Recognition of a mixed greasy and charged surface on holo-[acyl-carrier-protein] synthase

A protein surface that mixes greasy patches with charged groups poses a double problem for a binder. Nonpolar side chains must cover the greasy parts, while each charge brought near the surface must meet a partner of opposite sign, or at least avoid one of the same sign. The target here, holo-[acyl-carrier-protein] synthase from Anaerolineae, presents such a surface, and the binder is a nanobody, a single antibody domain that makes contact mainly through three loops, CDR1, CDR2 and CDR3. The structures and the binding effects described are all computed, not measured, and may be wrong. Residues are numbered sequentially along each chain.

Target sequence: MVLGVGIDIVEIKEIADSIQNEAFLRRVFTHAELKAVERYRNKAEHLAGKFAAKEAFMKAIGAGIQQEVWFTQIEVLSDESGKPHIHASGEAEKRMKETNAAQIHVSISHAGDVAVAVVILDR

Starting nanobody sequence: QVQLVESGGGLVQAGDSLRLSCAASGRTFSLLIMGWFRQAPGKERERVASIWFRSGTIDYADSVKGRFTISRDNAKRTLYLQMNTLKPEDTAVYYCAALDVFSKSYWGQGTQVTVSS

Predicted structure:
């Protein structure tokens, strides 16, 4: 049973411009996420995908203007096959459980200058 | 992108109250700080009140402290400015503003507040 859906689109250039700022990186991404993208030539594209996934997750749980849910509580990492997964912690996890969701599905795609993510919360 | 739309301005008498609203839409999760600014004719725009979302820290200009209260409704994505005991010197265009995690600033169109004696 689908309990929530979120979609987000992010301009890769916006991320590319921001990743030179250590404060931005620390506010938005976990150490594991930053480590996971070190191997890629186009780090901005991959980080834009993660950012879009975090925003899509926030939309799926119905979050408004910052309700103690924060970006680093929504960790987006890929498994060995390259499939993205979300691990929610802290207030993000609490809010997910308030929707009665047991599973988080995420898909990320890149086209041209944008990254897009969809998140589905399922029973 | 974030869109900000103010409302609630108008013409009132000295001593009256008004409540301004700022409706936010778009990527509102990435906002760090929101606030209210005002600009009187012939003067520079000045900060009135602001709120930092991480710490909950609220800051007021000295000229409005004790009279104005900033607040928010996160579910409605709305920022408020309750203005009590209004004075003619509070007459200005009031702007809602925000700063996001990308260091981008956003401004509303402004709403006129006029306080007559």

On the target, F24, F51, M58, I65 and W70 supply much of the nonpolar surface. Acidic E14 and E55 lie among them, as does basic R27. In the starting model, the binder's CDR3 placed F102 against the target's E14, I15, S18, F24 and F51, with V101 beside it on F24 and W70. In CDR1, F29 covered M58, K59, A63 and G64, while the binder's own R27 formed salt bridges with E14 and E55. In CDR2, F53 lay on I65 and Q66, and R54 on W70. One feature looked awkward: the binder's D100 sat close to E14, which carries the same charge. Each mutant below is compared with the parent sequence, meaning the best design reached by that point.

S103→D, in CDR3, is predicted to stabilize the complex, and it was carried into the parent sequence. The serine had made only slight contact with the target's N21. The aspartate was modelled with a hydrogen bond to N21 and a salt bridge to the target's R27. An acidic side chain probably suits this spot because it faces a basic one.

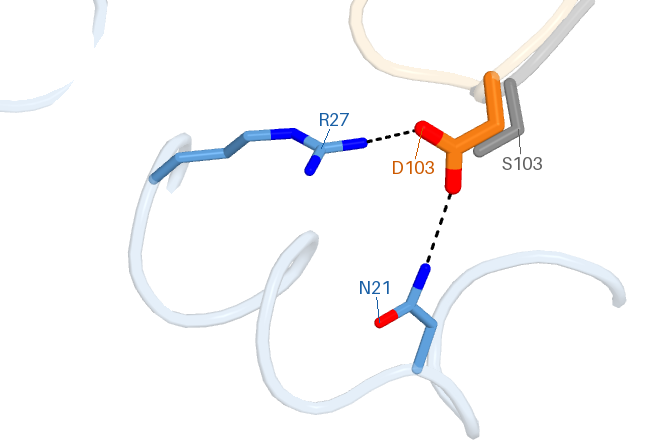
S103→D with the target's N21 and R27; the old side chain is gray, the new one orange and the target's residues blue. These views use one predicted model apiece and draw its polar contacts as dashes; a bond that most other predictions lack is treated as absent in the text.

F29→Y + R54→I, in CDR1 and CDR2, gave a mutant predicted to bind about as well as the parent sequence, which was kept. Y29 held the phenylalanine's contacts with M58, A63 and G64, added K59, and gained a hydrogen bond from its backbone to Q67. I54 still lay on W70, as R54 had. The largely preserved packing may be why so little changed.

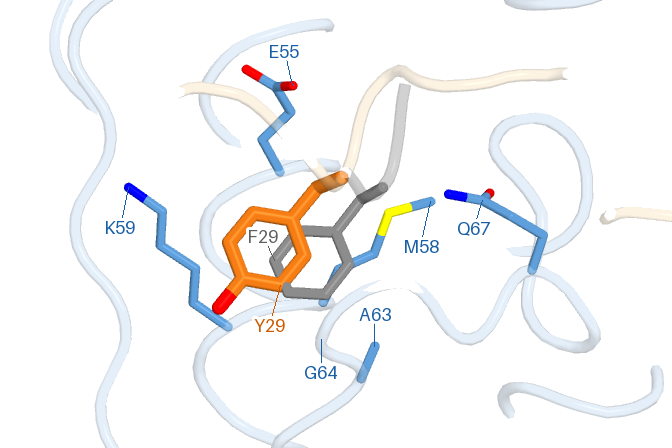
F29→Y with the target's M58, K59, A63, G64 and Q67.

F29→L, tested alone in CDR1, is predicted to destabilize the complex by a large margin, so the phenylalanine stayed. F29 had packed against M58, A63 and G64. No reliable placement was obtained for the leucine, so its contacts cannot be described. Leucine is smaller and lacks the aromatic ring, and in this sequence it may have covered the patch less well.

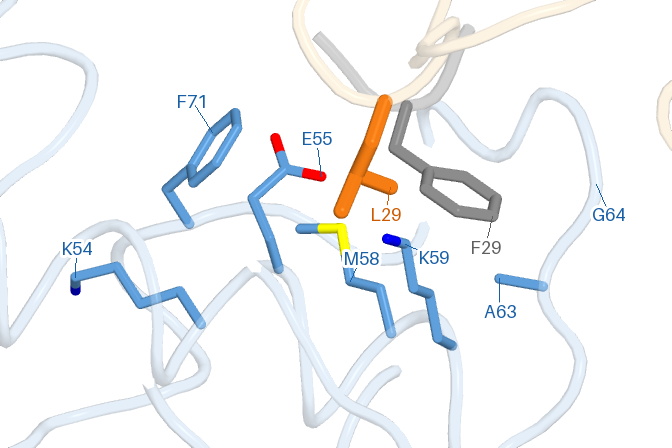
F29→L laid onto the parent's pose, near the target's M58, A63 and G64.

I33→V + D103→S + S105→D, one substitution in CDR1 and two in CDR3, scored below the parent sequence and was dropped. The binder shifted on the target. V33 gained contact with I65, and D105 a hydrogen bond to the backbone of Q66. S103, however, lay on W70 and no longer had the aspartate's bonds to N21 and R27. Losing that charge pair may have cost more than the new contacts returned, though the three changes cannot be separated.

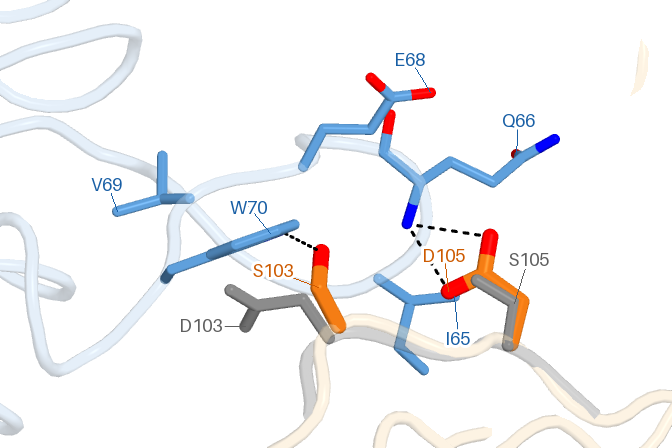
D103→S and S105→D, with the old binder laid onto the new pose, near the target's Q66, V69 and W70.

S30→D, in CDR1, is much less likely to bind, by the model, and the serine was retained. S30 had formed a hydrogen bond with E55. The aspartate could not be placed with confidence, but it would bring a negative charge towards a glutamate, and repulsion is a likely reason for the predicted loss.

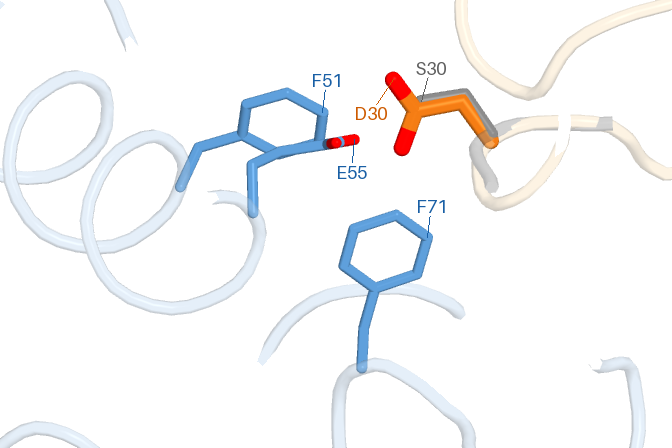
S30→D laid onto the parent's pose, near the target's F51, E55 and F71.

L32→Q + F102→N, in CDR1 and CDR3, is predicted to bind far worse than the parent sequence, which stood. L32 had touched the target's R27 and W70, while F102 had filled a largely nonpolar site formed by E14, I15, F24 and F51. Neither new side chain had a trustworthy position. Asparagine is small and polar, a doubtful replacement for a phenylalanine in such a site, but the pair does not show which substitution did the harm.

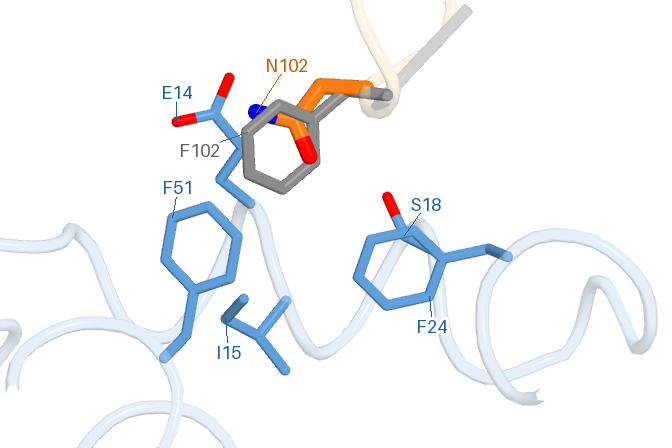
F102→N laid onto the parent's pose, near the target's E14, I15, F24 and F51.

R27→K + F53→S + D103→S, spread over all three loops, left predicted binding essentially unchanged, and the parent sequence was kept. The binder adopted a different pose. K27 and S53 had no steady contact with the target, although the binder's R27 had bridged D8 and E55, and F53 had covered I65 and Q67. S103 made a hydrogen bond to the backbone of V69 and lay on W70. The listed contacts do not explain how so many losses were offset.

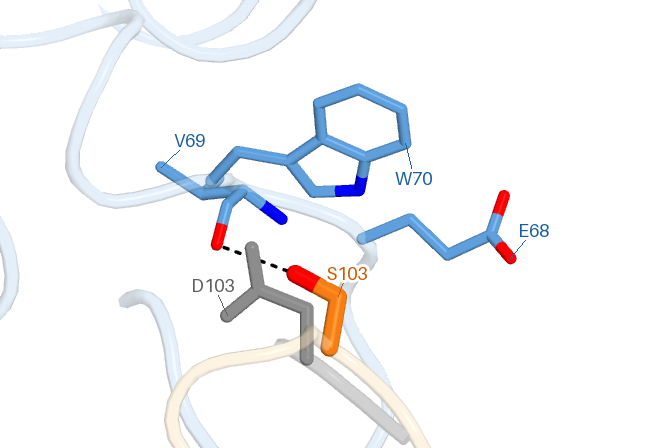
D103→S, with the old binder laid onto the new pose, near the target's E68, V69 and W70.

F29→I + F53→V + F102→R replaced an aromatic residue in each loop, and the mutant scored far below the parent sequence; none of the three was kept. The phenylalanines had covered M58, A63 and G64 from position 29, I65 and Q67 from 53, and the F24 and F51 region from 102. The replacements had no dependable pose. Loss of aromatic surface is a plausible common cause, but the individual contributions remain unknown.

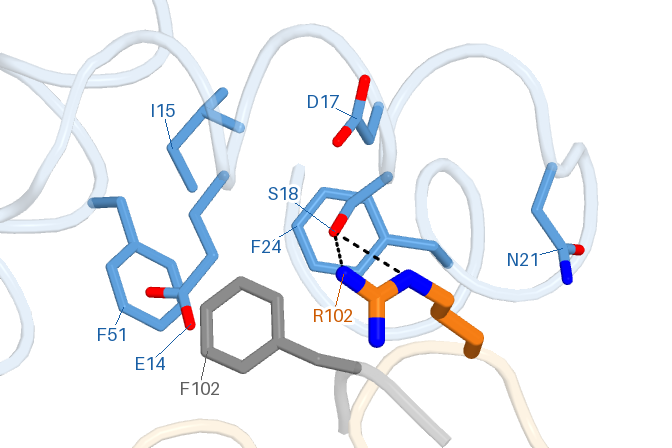
F102→R near the target's E14, I15, F24 and F51.

F29→L + R54→G + D100→L, one substitution per loop, is predicted to destabilize the complex strongly, and the parent sequence was unchanged. R54 had lain on W70, and D100 had only grazed the target's R27. The mutant's contacts could not be modelled reliably. F29→L had already given a large predicted loss by itself, so it may account for much of this one; the effects of G54 and L100 stay hidden.

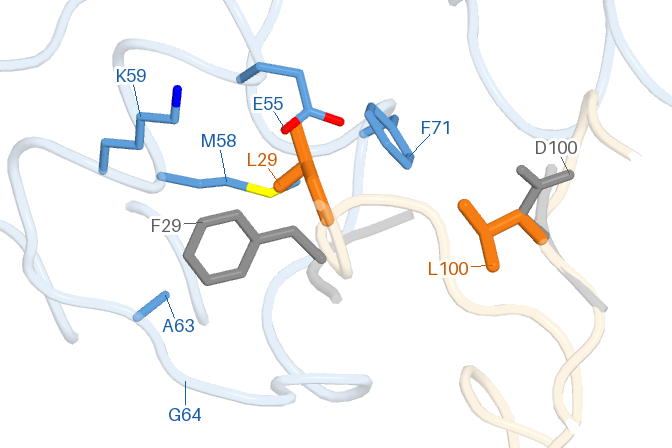
F29→L and D100→L laid onto the parent's pose, near the target's E55, M58, A63 and G64.

K104→I, in CDR3, is predicted to bind worse, and the lysine was kept. K104 had formed a salt bridge with E14, whereas I104 found no lasting partner on the target. Isoleucine carries no charge with which to answer the glutamate, which probably explains the loss.

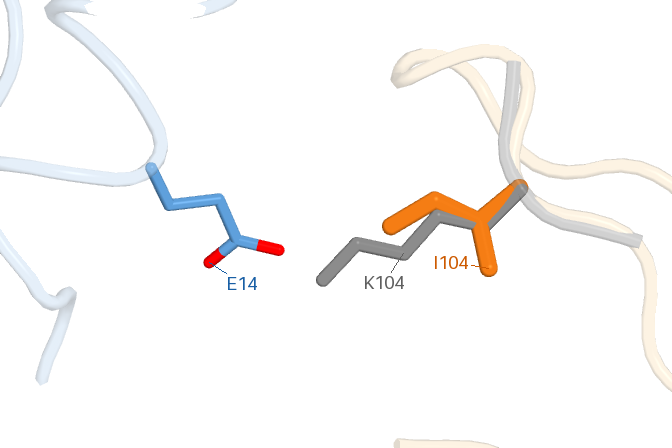
K104→I with the target's E14.

S55→A + D103→S, in CDR2 and CDR3, is less likely to bind, by the model, and was not adopted. A55 only grazed D8 and K59, where S55 had made no steady contact. S103 moved onto W70 without the bonds to N21 and R27, and the pose shifted. Serine and aspartate at 103 had already been compared directly, in favor of aspartate, so its removal probably contributed.

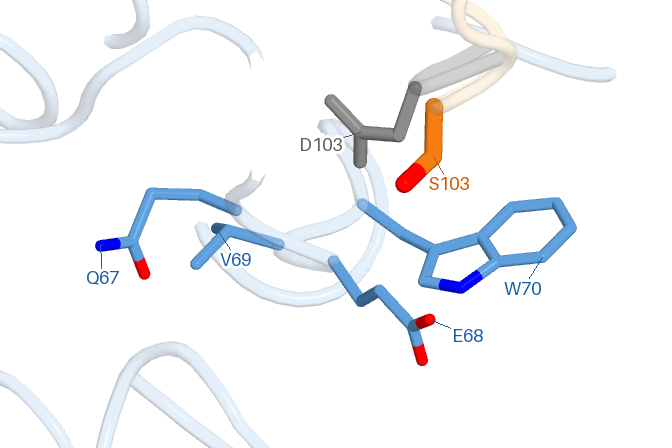
D103→S, with the old binder laid onto the new pose, near the target's V69 and W70.

S30→D + R54→T + F102→L, again one substitution per loop, produced a large predicted loss, and the parent sequence remained in place. The parent's S30 had bonded to E55, R54 had lain on W70, and F102 had packed among E14, I15, F24 and F51. None of the new side chains was confidently placed. D30 alone had been strongly unfavorable, so the damage cannot be assigned to T54 or L102.

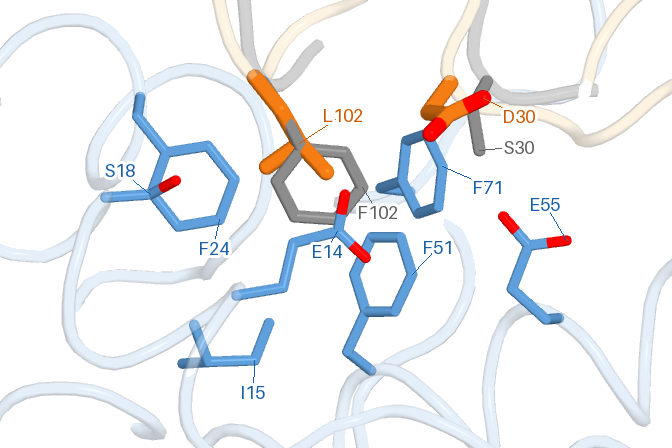
S30→D and F102→L laid onto the parent's pose, near the target's E14, F24, F51 and E55.

V101→Q, in CDR3, is predicted to destabilize the complex greatly, and valine was retained. V101 had packed against F24, V28, F51 and W70, while its backbone made a hydrogen bond to the target's R27. The glutamine had no reliable pose. A polar side chain is probably a poor match for such nonpolar surroundings.

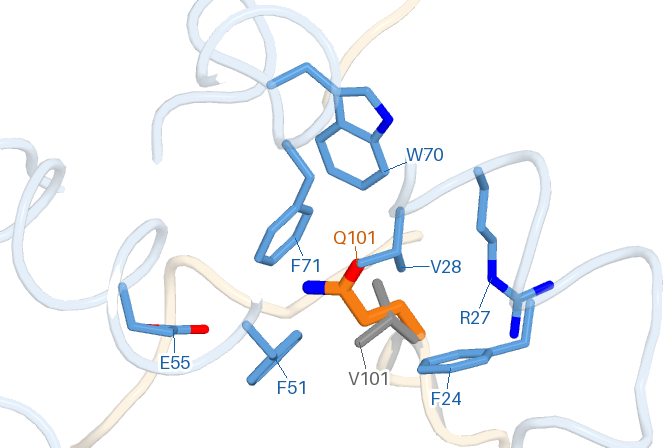
V101→Q laid onto the parent's pose, near the target's F24, V28, F51 and W70.

R54→K + S55→D, neighbors in CDR2, is predicted to bind better than the parent sequence, and both substitutions were carried forward. K54 still lay on W70, as the arginine had. D55 made no steady contact, and the binder's R27 lost a hydrogen bond to the backbone of I9. These contacts do not explain the gain, nor does the pair show which substitution produced it.

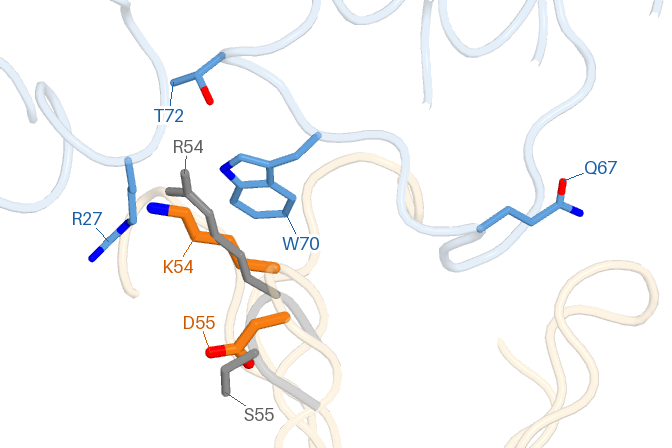
R54→K and S55→D, with the target's R27, Q67 and W70.

F29→L + L32→Q + F53→R, two substitutions in CDR1 and one in CDR2, scored above the parent sequence, and all three were adopted. L29 kept M58 and G64 but lost K59 and A63. Q32 added a hydrogen bond to the target's R27 while still touching W70. R53 exchanged I65 and Q66 for W70 and a hydrogen bond to the backbone of V69. Elsewhere, the binder's R72 gained a salt bridge with E68 and a hydrogen bond to the backbone of I65. The added polar contacts may have outweighed the smaller leucine's losses, but the trio cannot be divided.

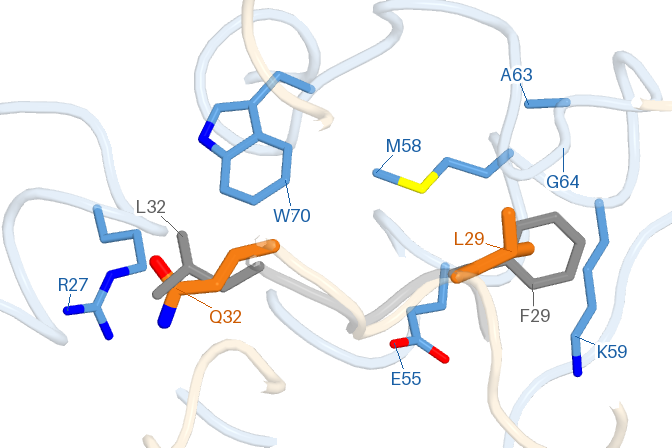
F29→L and L32→Q with the target's R27, M58, A63, G64 and W70.

L29→F + S30→H + L31→N, all in CDR1, is predicted to bind far worse, and the parent sequence was kept. F29 now lay on K59 instead of M58 and G64. H30 gained packing on F51 and E55 and a hydrogen bond to E55, while N31, like L31, made only slight contact. The binder's R72 lost its bonds to I65 and E68. That lost anchoring may have mattered more than the histidine's gains.

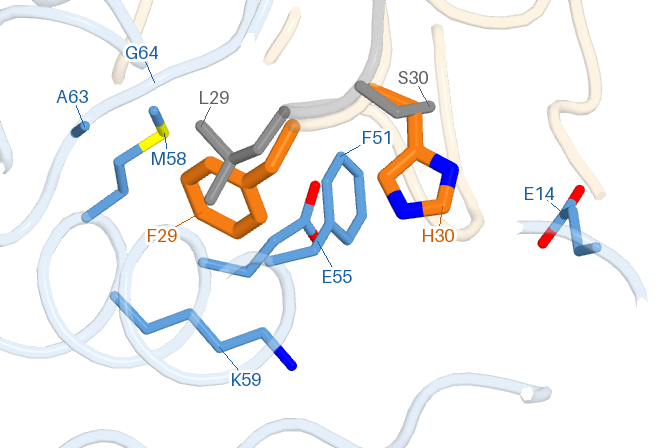
L29→F and S30→H with the target's F51, E55, M58, K59 and G64.

L29→M + S30→T + R53→V, in CDR1 and CDR2, is much less likely to bind, by the model, and was set aside. M29 packed on M58, K59 and A63, and T30 made only light contact, as S30 had. V53 stayed on W70 but lost the arginine's hydrogen bond to the backbone of V69; valine's side chain cannot form one. This may have contributed, together with the loss of R72's hydrogen bond to I65.

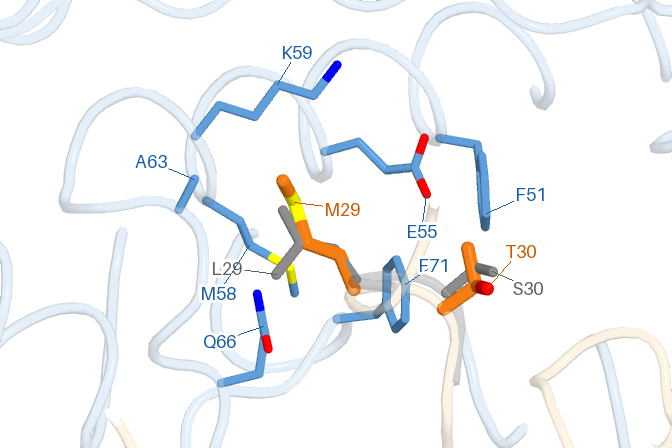
L29→M and S30→T with the target's F51, E55, M58, K59 and A63.

R53→L + K54→H + V101→I, two substitutions in CDR2 and one in CDR3, gave a large predicted loss, and none was retained. The binder settled in a different pose. L53 had no steady partner, H54 moved from W70 to F51, and I101 touched F24 but lost its neighbor's other contacts and the backbone hydrogen bond to the target's R27. The isoleucine is still nonpolar, so the loss may reflect the changed pose more than polarity.

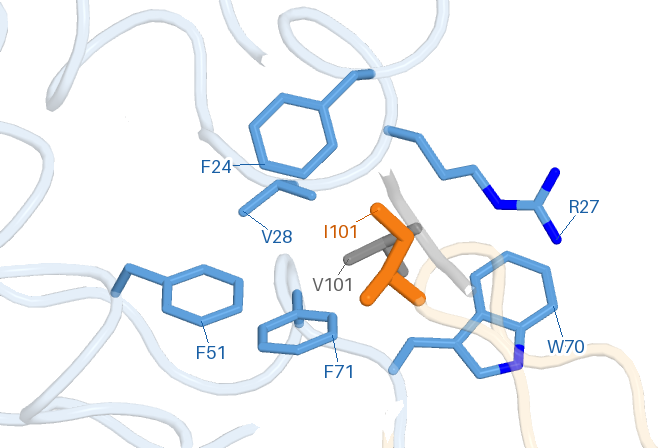
V101→I with the target's F24, R27, V28, F51, W70 and F71.

The best design overall was therefore the parent sequence that already carried F29→L, L32→Q, F53→R, R54→K, S55→D and S103→D. It is predicted to bind far better than the starting nanobody.

Final nanobody sequence: QVQLVESGGGLVQAGDSLRLSCAASGRTLSLQIMGWFRQAPGKERERVASIWRKDGTIDYADSVKGRFTISRDNAKRTLYLQMNTLKPEDTAVYYCAALDVFDKSYWGQGTQVTVSS

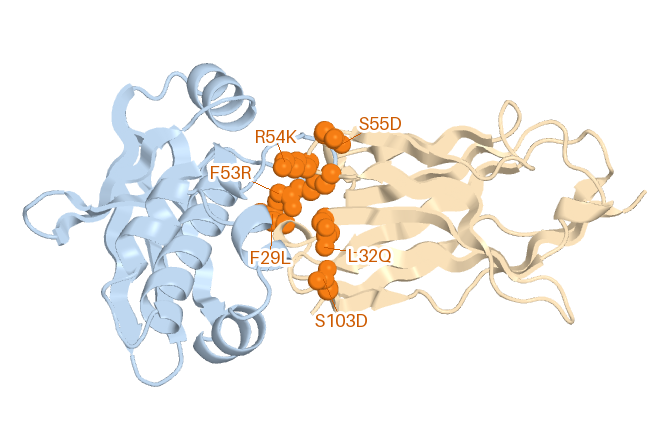
The whole final complex, with the target pale blue, the binder pale orange and the side chains that differ from the start shown as orange spheres.

What the predictions favor is a nonpolar center with matched charges around it. In CDR3, V101 and F102 cover the target's F24 and F51. Position 101 wants a compact nonpolar residue: glutamine alone was strongly unfavorable, and isoleucine failed only in company. Phenylalanine is the safest choice at 102, although asparagine, arginine and leucine were never tested there alone. Next to them, an acid at 103 suits the target's R27 and N21, and a base at 104 suits E14. The 103 preference is not absolute, since one combination with serine matched its parent.

In CDR1, position 30 is best left as a small, uncharged serine; an acid there faces E55 and should be avoided. Position 29 needs a nonpolar side chain against M58 and G64, but its best size depends on the rest of the sequence: leucine lost badly alone, yet belonged to a favorable trio. Glutamine at 32 can bond to the target's R27, and the binder's own R27 can bridge D8, E14 and E55, although lysine there was tolerated in one combination.

In CDR2, arginine at 53 can reach W70 and the backbone of V69, and a long side chain such as lysine at 54 can lie on W70. Aspartate at 55 came with a gain that its contacts do not explain. In the framework, R72 is worth preserving for its bonds to E68 and I65. The predictions warn most clearly against acids beside the target's glutamates and polar groups in its nonpolar center. D100 still sits near E14 in the final design, and its replacement has not been tested on its own.